Nanobody substitutions against a Haloferacales SWIM-type domain-containing protein

The target, a SWIM-type domain-containing protein from Haloferacales: MSSEPLGGYPDVELPDGFASSTSWERAEREDADVSPVNRVEWMVRVGNGALHRVVFALDGGKPVGECDCLGYKNRGWCTHVAAMYQRYVRQEIEVADVSEPVEAENARLWVKYRRGGQA

The starting binder, a 121-residue nanobody: EVQLVESGGGLVQPGGSLTLSCAASGSIASFDVLAWYRQAPGKKRELVAGIYSNGFIFYMDSVKGRFTISRDNAKNSVYLQMNSLRAEDTAVYYCTAEKRNRETDLAIVYWGQGTLVTVSS

The site centres on target strands bearing Ser35, Met43, Arg45, His52 and Arg53, with Val37 and the stretch from Asn48 to Leu51 in adjoining loops. The binder's CDR2 covers the largely nonpolar surface around target Val37 and Met43, while CDR3 runs along the Asn48 to Leu51 loop. Numbering is sequential along each chain and follows no antibody scheme.

All structures here are computed, as is every judgement that a substitution strengthens, weakens or preserves binding; none is measured. Each substitution is made in the best binder so far, the current lead, which at first is the starting design.

The first design tries p.Glu98Phe, and predicted binding drops sharply. In the current lead, Glu98 of CDR3 forms a salt bridge with target Arg45, rests against Ala50 and hydrogen-bonds to the backbone of Leu51. Phenylalanine can supply neither the charge nor the side-chain hydrogen bond, which probably explains why the variant cannot be placed reliably on the target.

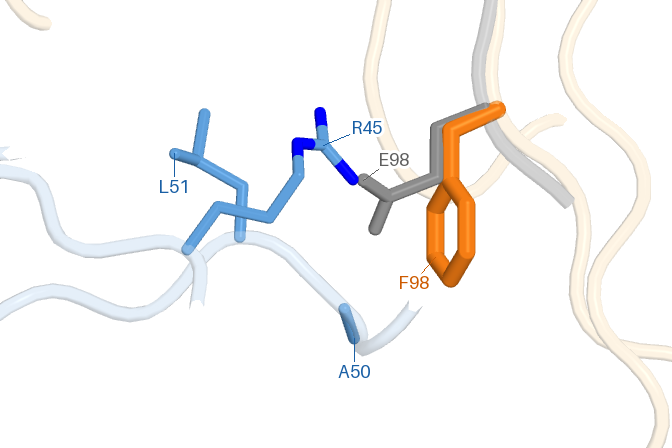
The p.Glu98Phe variant is laid onto the earlier pose, with the old side chain gray, the new one orange, and target Arg45, Ala50 and Leu51 blue. Dashes in these pictures mark polar contacts in a single prediction; the discussion ignores those that don't recur across predictions.

Under the p.Glu98Val variant, interaction with the target is expected to be strongly disfavoured. No dependable bound arrangement emerges here either. Valine is much smaller than phenylalanine, so the likelier common cause is the missing carboxylate opposite target Arg45, rather than bulk alone.

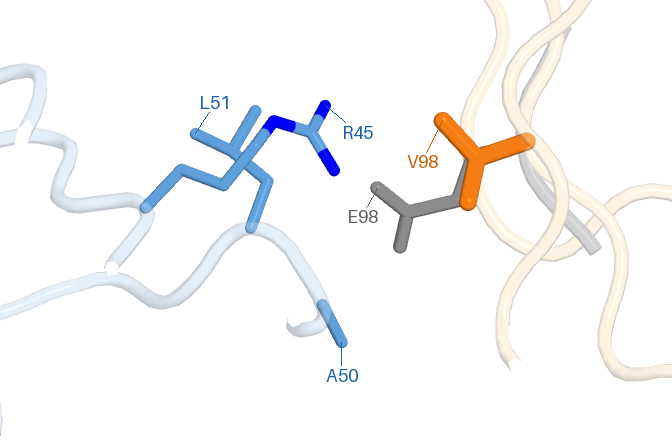
The p.Glu98Val variant is overlaid on the earlier pose beside target Arg45, Ala50 and Leu51.

The substitution p.Ala107Trp is a large predicted loss for binding. Ala107 in CDR3 lies against target Ala50, and its backbone hydrogen-bonds to that of target Asn48. Such pairing needs the chains to approach closely, and an indole ring may prevent that, though the variant's placement is too uncertain to show it.

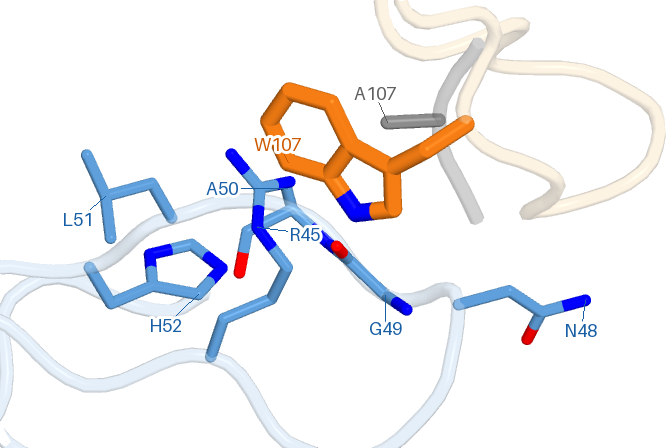
The p.Ala107Trp variant is set on the earlier pose, with target Arg45 and Asn48 through His52.

Given p.Phe56Tyr, binding is expected to improve. Phe56 in CDR2 leans on target Arg53 and Gln118; tyrosine keeps the Arg53 contact but not the one with Gln118. Retaining the ring while adding a hydroxyl may suit this polar edge of the site, although no new contact accounts for the gain. This design becomes the current lead, and Tyr56 is carried forward.

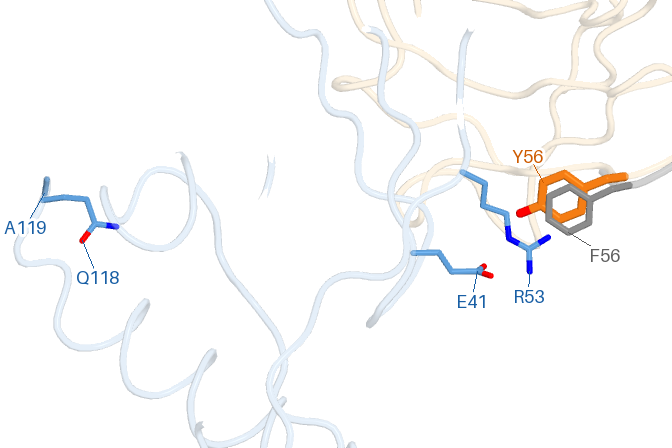
The p.Phe56Tyr substitution is shown with target Glu41, Arg53, Gln118 and Ala119.

Binding with p.Ala107Thr is predicted to worsen greatly. Where alanine allows backbone pairing with target Asn48, the threonine design has no convincing bound position. Threonine is only modestly larger, but it branches right beside the main chain, which suggests that even a little extra width is hard to fit against this loop.

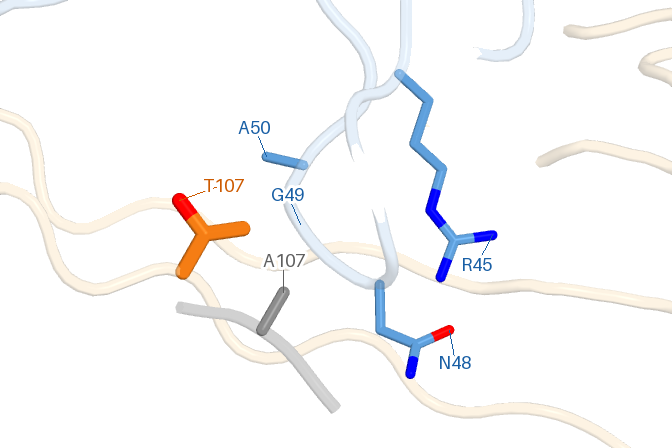
The p.Ala107Thr substitution appears beside target Arg45, Asn48, Gly49 and Ala50.

The p.Phe58Ile substitution severely compromises modelled affinity. In the current lead, Phe58 of CDR2 spans the hydrophobic patch formed by target Val37, Met43 and Leu51. With isoleucine, the position of the binder becomes uncertain. Hydrophobicity alone seems insufficient, and the patch probably calls for the reach and flat face of an aromatic ring.

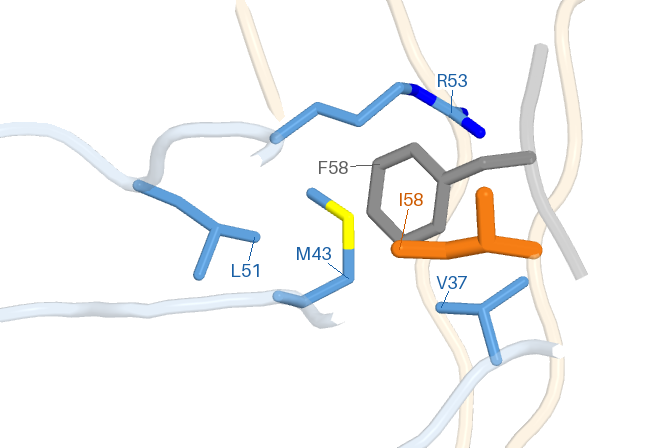
The p.Phe58Ile substitution is drawn with target Val37, Met43, Leu51 and Arg53.

The next design tries p.Phe58Trp, and computed binding holds about steady. Tryptophan covers the same target residues, Val37, Met43 and Leu51, while binder Tyr52 gains a hydrogen bond to the backbone of target Arg53. This fits a need for an aromatic ring, with no evident reward for a larger one. The current lead keeps Phe58.

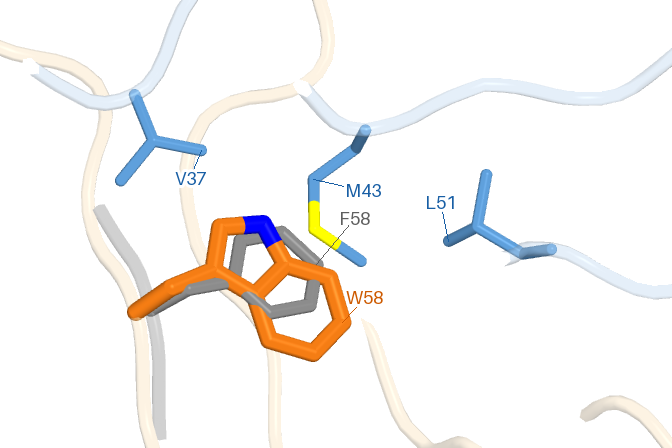
The p.Phe58Trp substitution is shown against target Val37, Met43 and Leu51.

Under p.Asp105Ile, the interaction is predicted to be heavily disfavoured. Asp105 in CDR3 pairs its backbone with that of target Ala50 and hydrogen-bonds to target His52. The variant yields no trustworthy complex. A branched, nonpolar side chain cannot hydrogen-bond to histidine, and it may also disturb the loop shape that brings the backbones together.

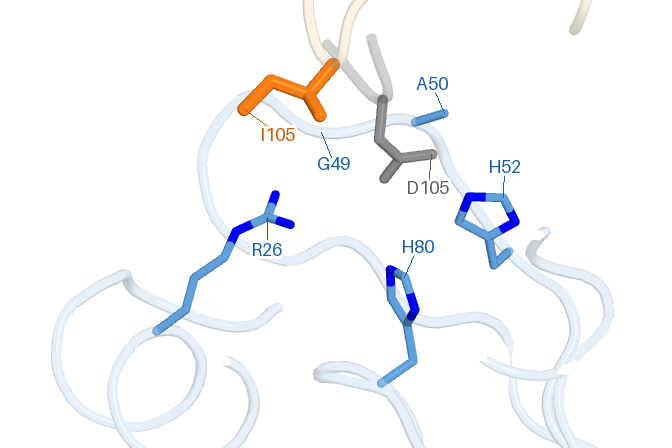
The p.Asp105Ile variant is laid onto the earlier pose near target Arg26, Gly49, Ala50, His52 and His80.

At the same position, p.Asp105Arg is a major loss for computed binding. Arginine is polar, but it reverses the charge and is much longer than aspartate. Either feature could upset the fit beside target Ala50 and His52, and without a reliable bound structure the two cannot be told apart.

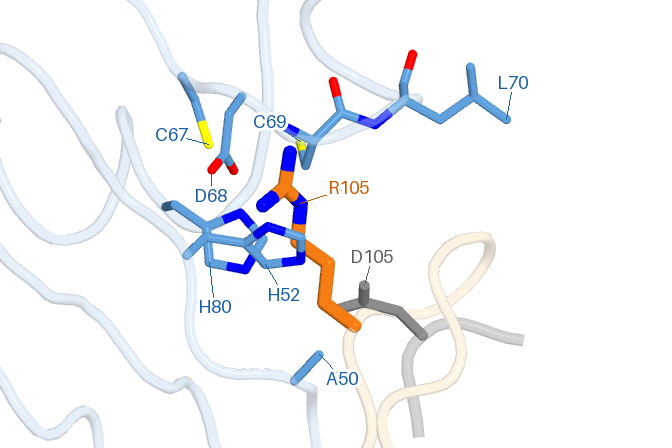
The p.Asp105Arg variant is overlaid on the earlier pose with target Ala50, His52, Cys67 through Leu70, and His80.

Given p.Arg100Leu, the expectation is much diminished binding. Arg100 in CDR3 sits against target Ala50 and hydrogen-bonds to the backbone of Leu51. The leucine design finds no well-defined place on the target. A wholly nonpolar side chain may be a poor neighbour for the backbone groups of this loop.

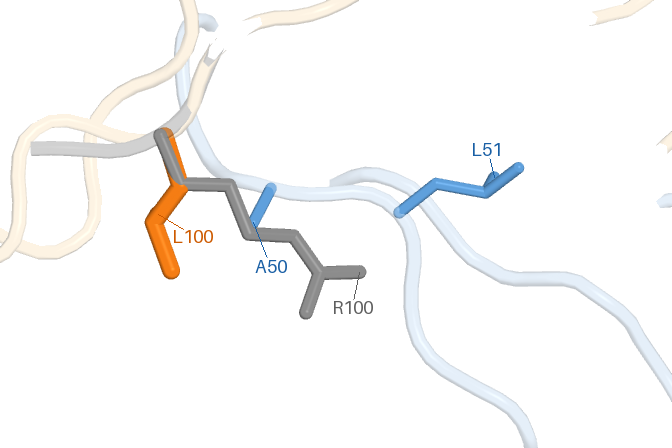
The p.Arg100Leu variant is set on the earlier pose beside target Ala50 and Leu51.

Binding with p.Arg100Thr is predicted to improve. Threonine stays in contact with target Ala50 but gives up the hydrogen bond to Leu51, so that bond appears dispensable and its loss alone cannot explain the leucine result. A compact, polar residue may simply fit better than either leucine or a long, flexible arginine. The current lead now carries Tyr56 and Thr100.

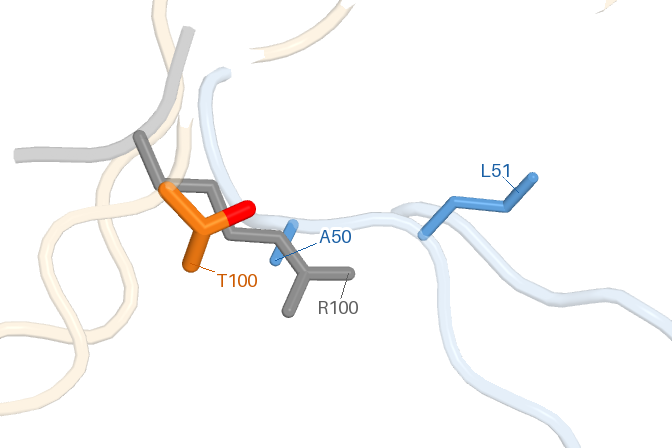
The p.Arg100Thr substitution is shown with target Ala50 and Leu51.

The p.Glu98Asp substitution greatly reduces predicted affinity. Aspartate keeps the salt bridge to target Arg45 and the hydrogen bond to the Leu51 backbone, but the surrounding interface changes. Binder Val33 now meets target Leu51, and the binder's own Arg45 forms a salt bridge with target Asp33. Meanwhile, binder Tyr52 loses its hydrogen bond to target Leu51, and binder Thr100 and Asp105 lose, respectively, their packing and backbone pairing with target Ala50. The shorter acid plausibly reaches its partners only by shifting the binder, so length seems to matter as well as charge. Glu98 stays.

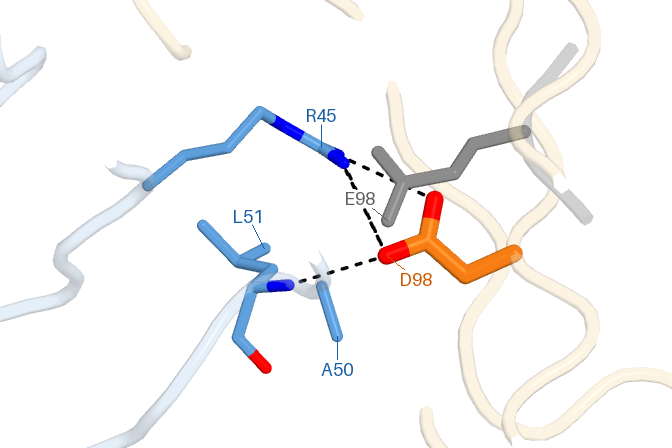
The p.Glu98Asp substitution appears with target Arg45, Ala50 and Leu51.

Another design tries p.Asp105Asn, and modelled binding falls steeply. In the current lead, Asp105 both hydrogen-bonds to and rests on target His52, alongside its backbone pairing with Ala50. Asparagine has nearly the same shape, yet gives no credible bound arrangement. That points to the negative charge, or the carboxylate's ability to accept hydrogen bonds, as the important feature.

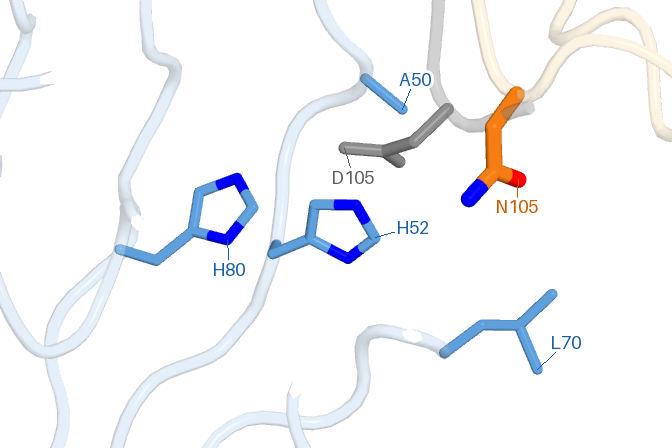
The p.Asp105Asn substitution is drawn with target Ala50, His52, Leu70 and His80.

Under the p.Ala107Leu variant, association is expected to be far less favourable. The backbone hydrogen bond from Ala107 to target Asn48 gives way to a complex too uncertain to interpret. Leucine is nonpolar like alanine and branches farther out than threonine, so size is the simplest explanation for all three replacements.

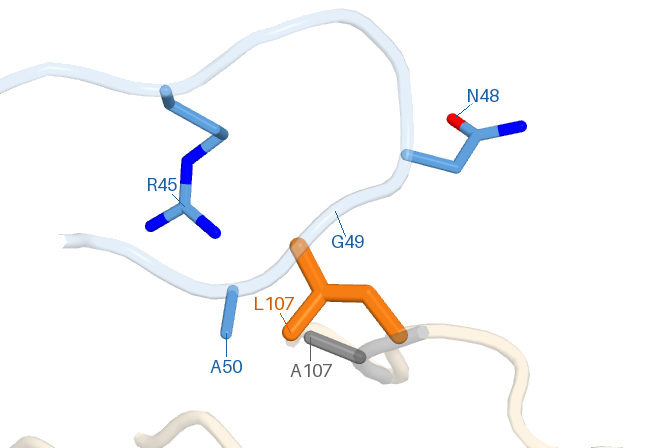
The p.Ala107Leu variant is laid onto the earlier pose near target Arg45, Asn48, Gly49 and Ala50.

The substitution p.Tyr52Phe is a predicted gain for binding. Tyr52 in CDR2 contacts target Met43 and hydrogen-bonds to the backbone of Leu51. Phenylalanine loses that bond but nestles against both residues, and binder Tyr56 now reaches target Met43 too. Burying a hydroxyl means stripping away its water, so removing it may let the rings settle more favourably on this nonpolar patch. Phe52 joins Tyr56 and Thr100 in the current lead.

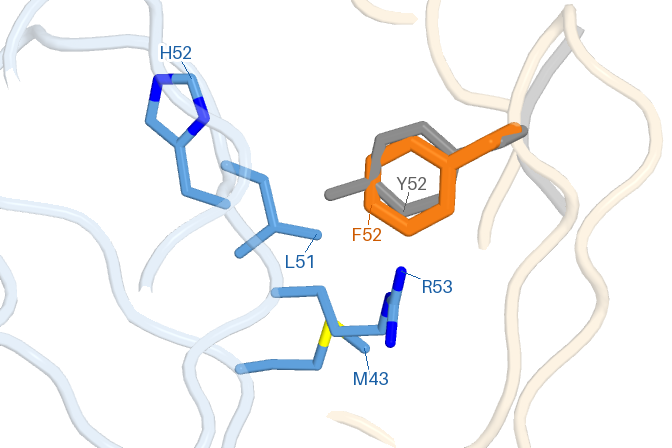
The binder's p.Tyr52Phe substitution is shown with target Met43, Leu51, His52 and Arg53.

Given p.Tyr59Met, expected binding is essentially unaltered. Tyr59 in CDR2 only grazes target Val37, and methionine does the same, so this side chain probably contributes little to the interface. The current lead retains Tyr59.

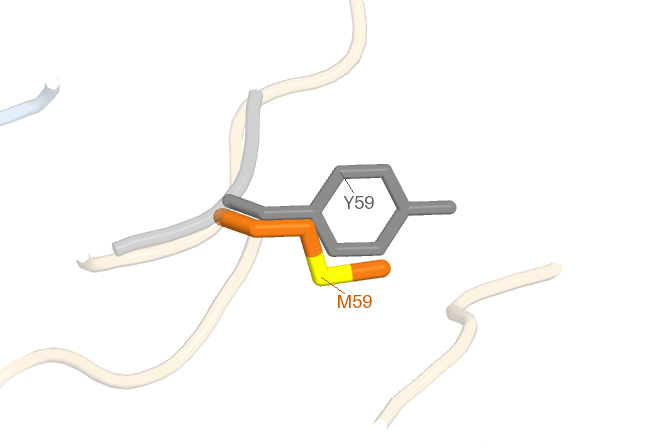
The p.Tyr59Met substitution is shown with no target residue near enough to draw.

Binding with p.Asp105Gln is computed to worsen. Glutamine only brushes target Gly49, Ala50 and Leu70, without aspartate's backbone pairing to Ala50 or its contacts with His52. The setback is smaller than for the other replacements here, but it again suggests that a neutral amide cannot stand in for the short acid. Asp105 stays.

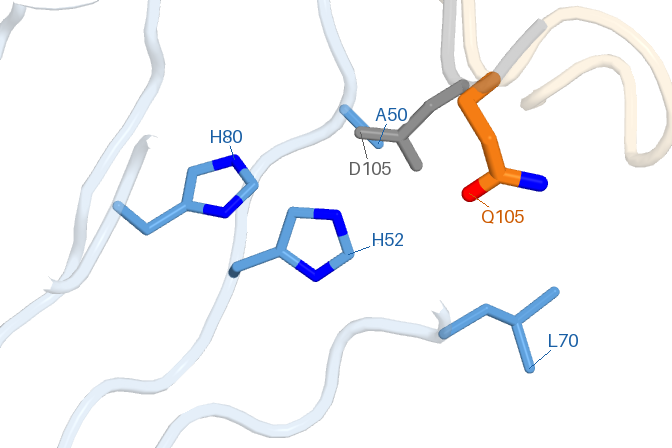
The p.Asp105Gln substitution appears beside target Ala50, His52, Leu70 and His80.

The best design overall combines p.Tyr52Phe, p.Phe56Tyr and p.Arg100Thr: EVQLVESGGGLVQPGGSLTLSCAASGSIASFDVLAWYRQAPGKKRELVAGIFSNGYIFYMDSVKGRFTISRDNAKNSVYLQMNSLRAEDTAVYYCTAEKTNRETDLAIVYWGQGTLVTVSS

It is predicted to bind far better than the starting design, with moderate confidence in the modelled interface. In that complex, binder Tyr56 also hydrogen-bonds to target Glu41, a plausible role for its hydroxyl. The framework contributes as well: Tyr37 hydrogen-bonds to target Arg45, Leu47 lies against target Ser35 and Met43, Met60 covers target Ser35 to Val37, and Lys64 hydrogen-bonds to the backbone of target Val37.

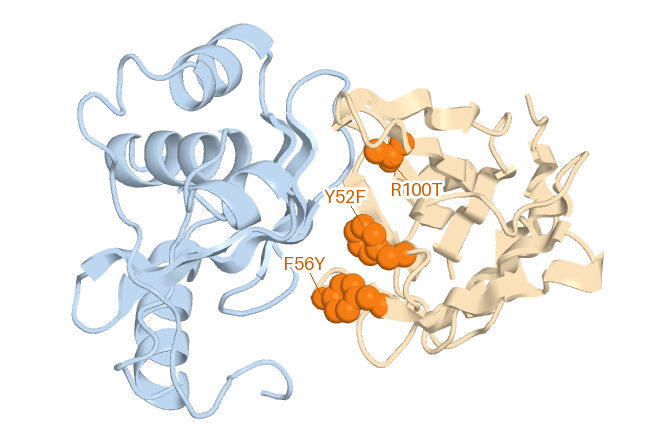
The whole final complex is shown with the target pale blue, the binder pale orange, and the side chains that differ from the start as orange spheres.

Against this target, the predictions favour aromatic CDR2 side chains over the patch of target Val37, Met43 and Leu51: phenylalanine at binder position 52, phenylalanine or tryptophan at 58, and tyrosine at 56, where the patch meets target Glu41 and Arg53. In CDR3 they favour glutamate at 98 to reach target Arg45, aspartate at 105 beside target His52, a compact threonine at 100, and alanine at 107 where the backbones pair. Binder position 59 accepts tyrosine or methionine. The changes they advise against are shortening or neutralising Glu98, replacing Asp105 even with an amide, enlarging Ala107, placing leucine at 100, and trading the ring at 58 for an aliphatic side chain.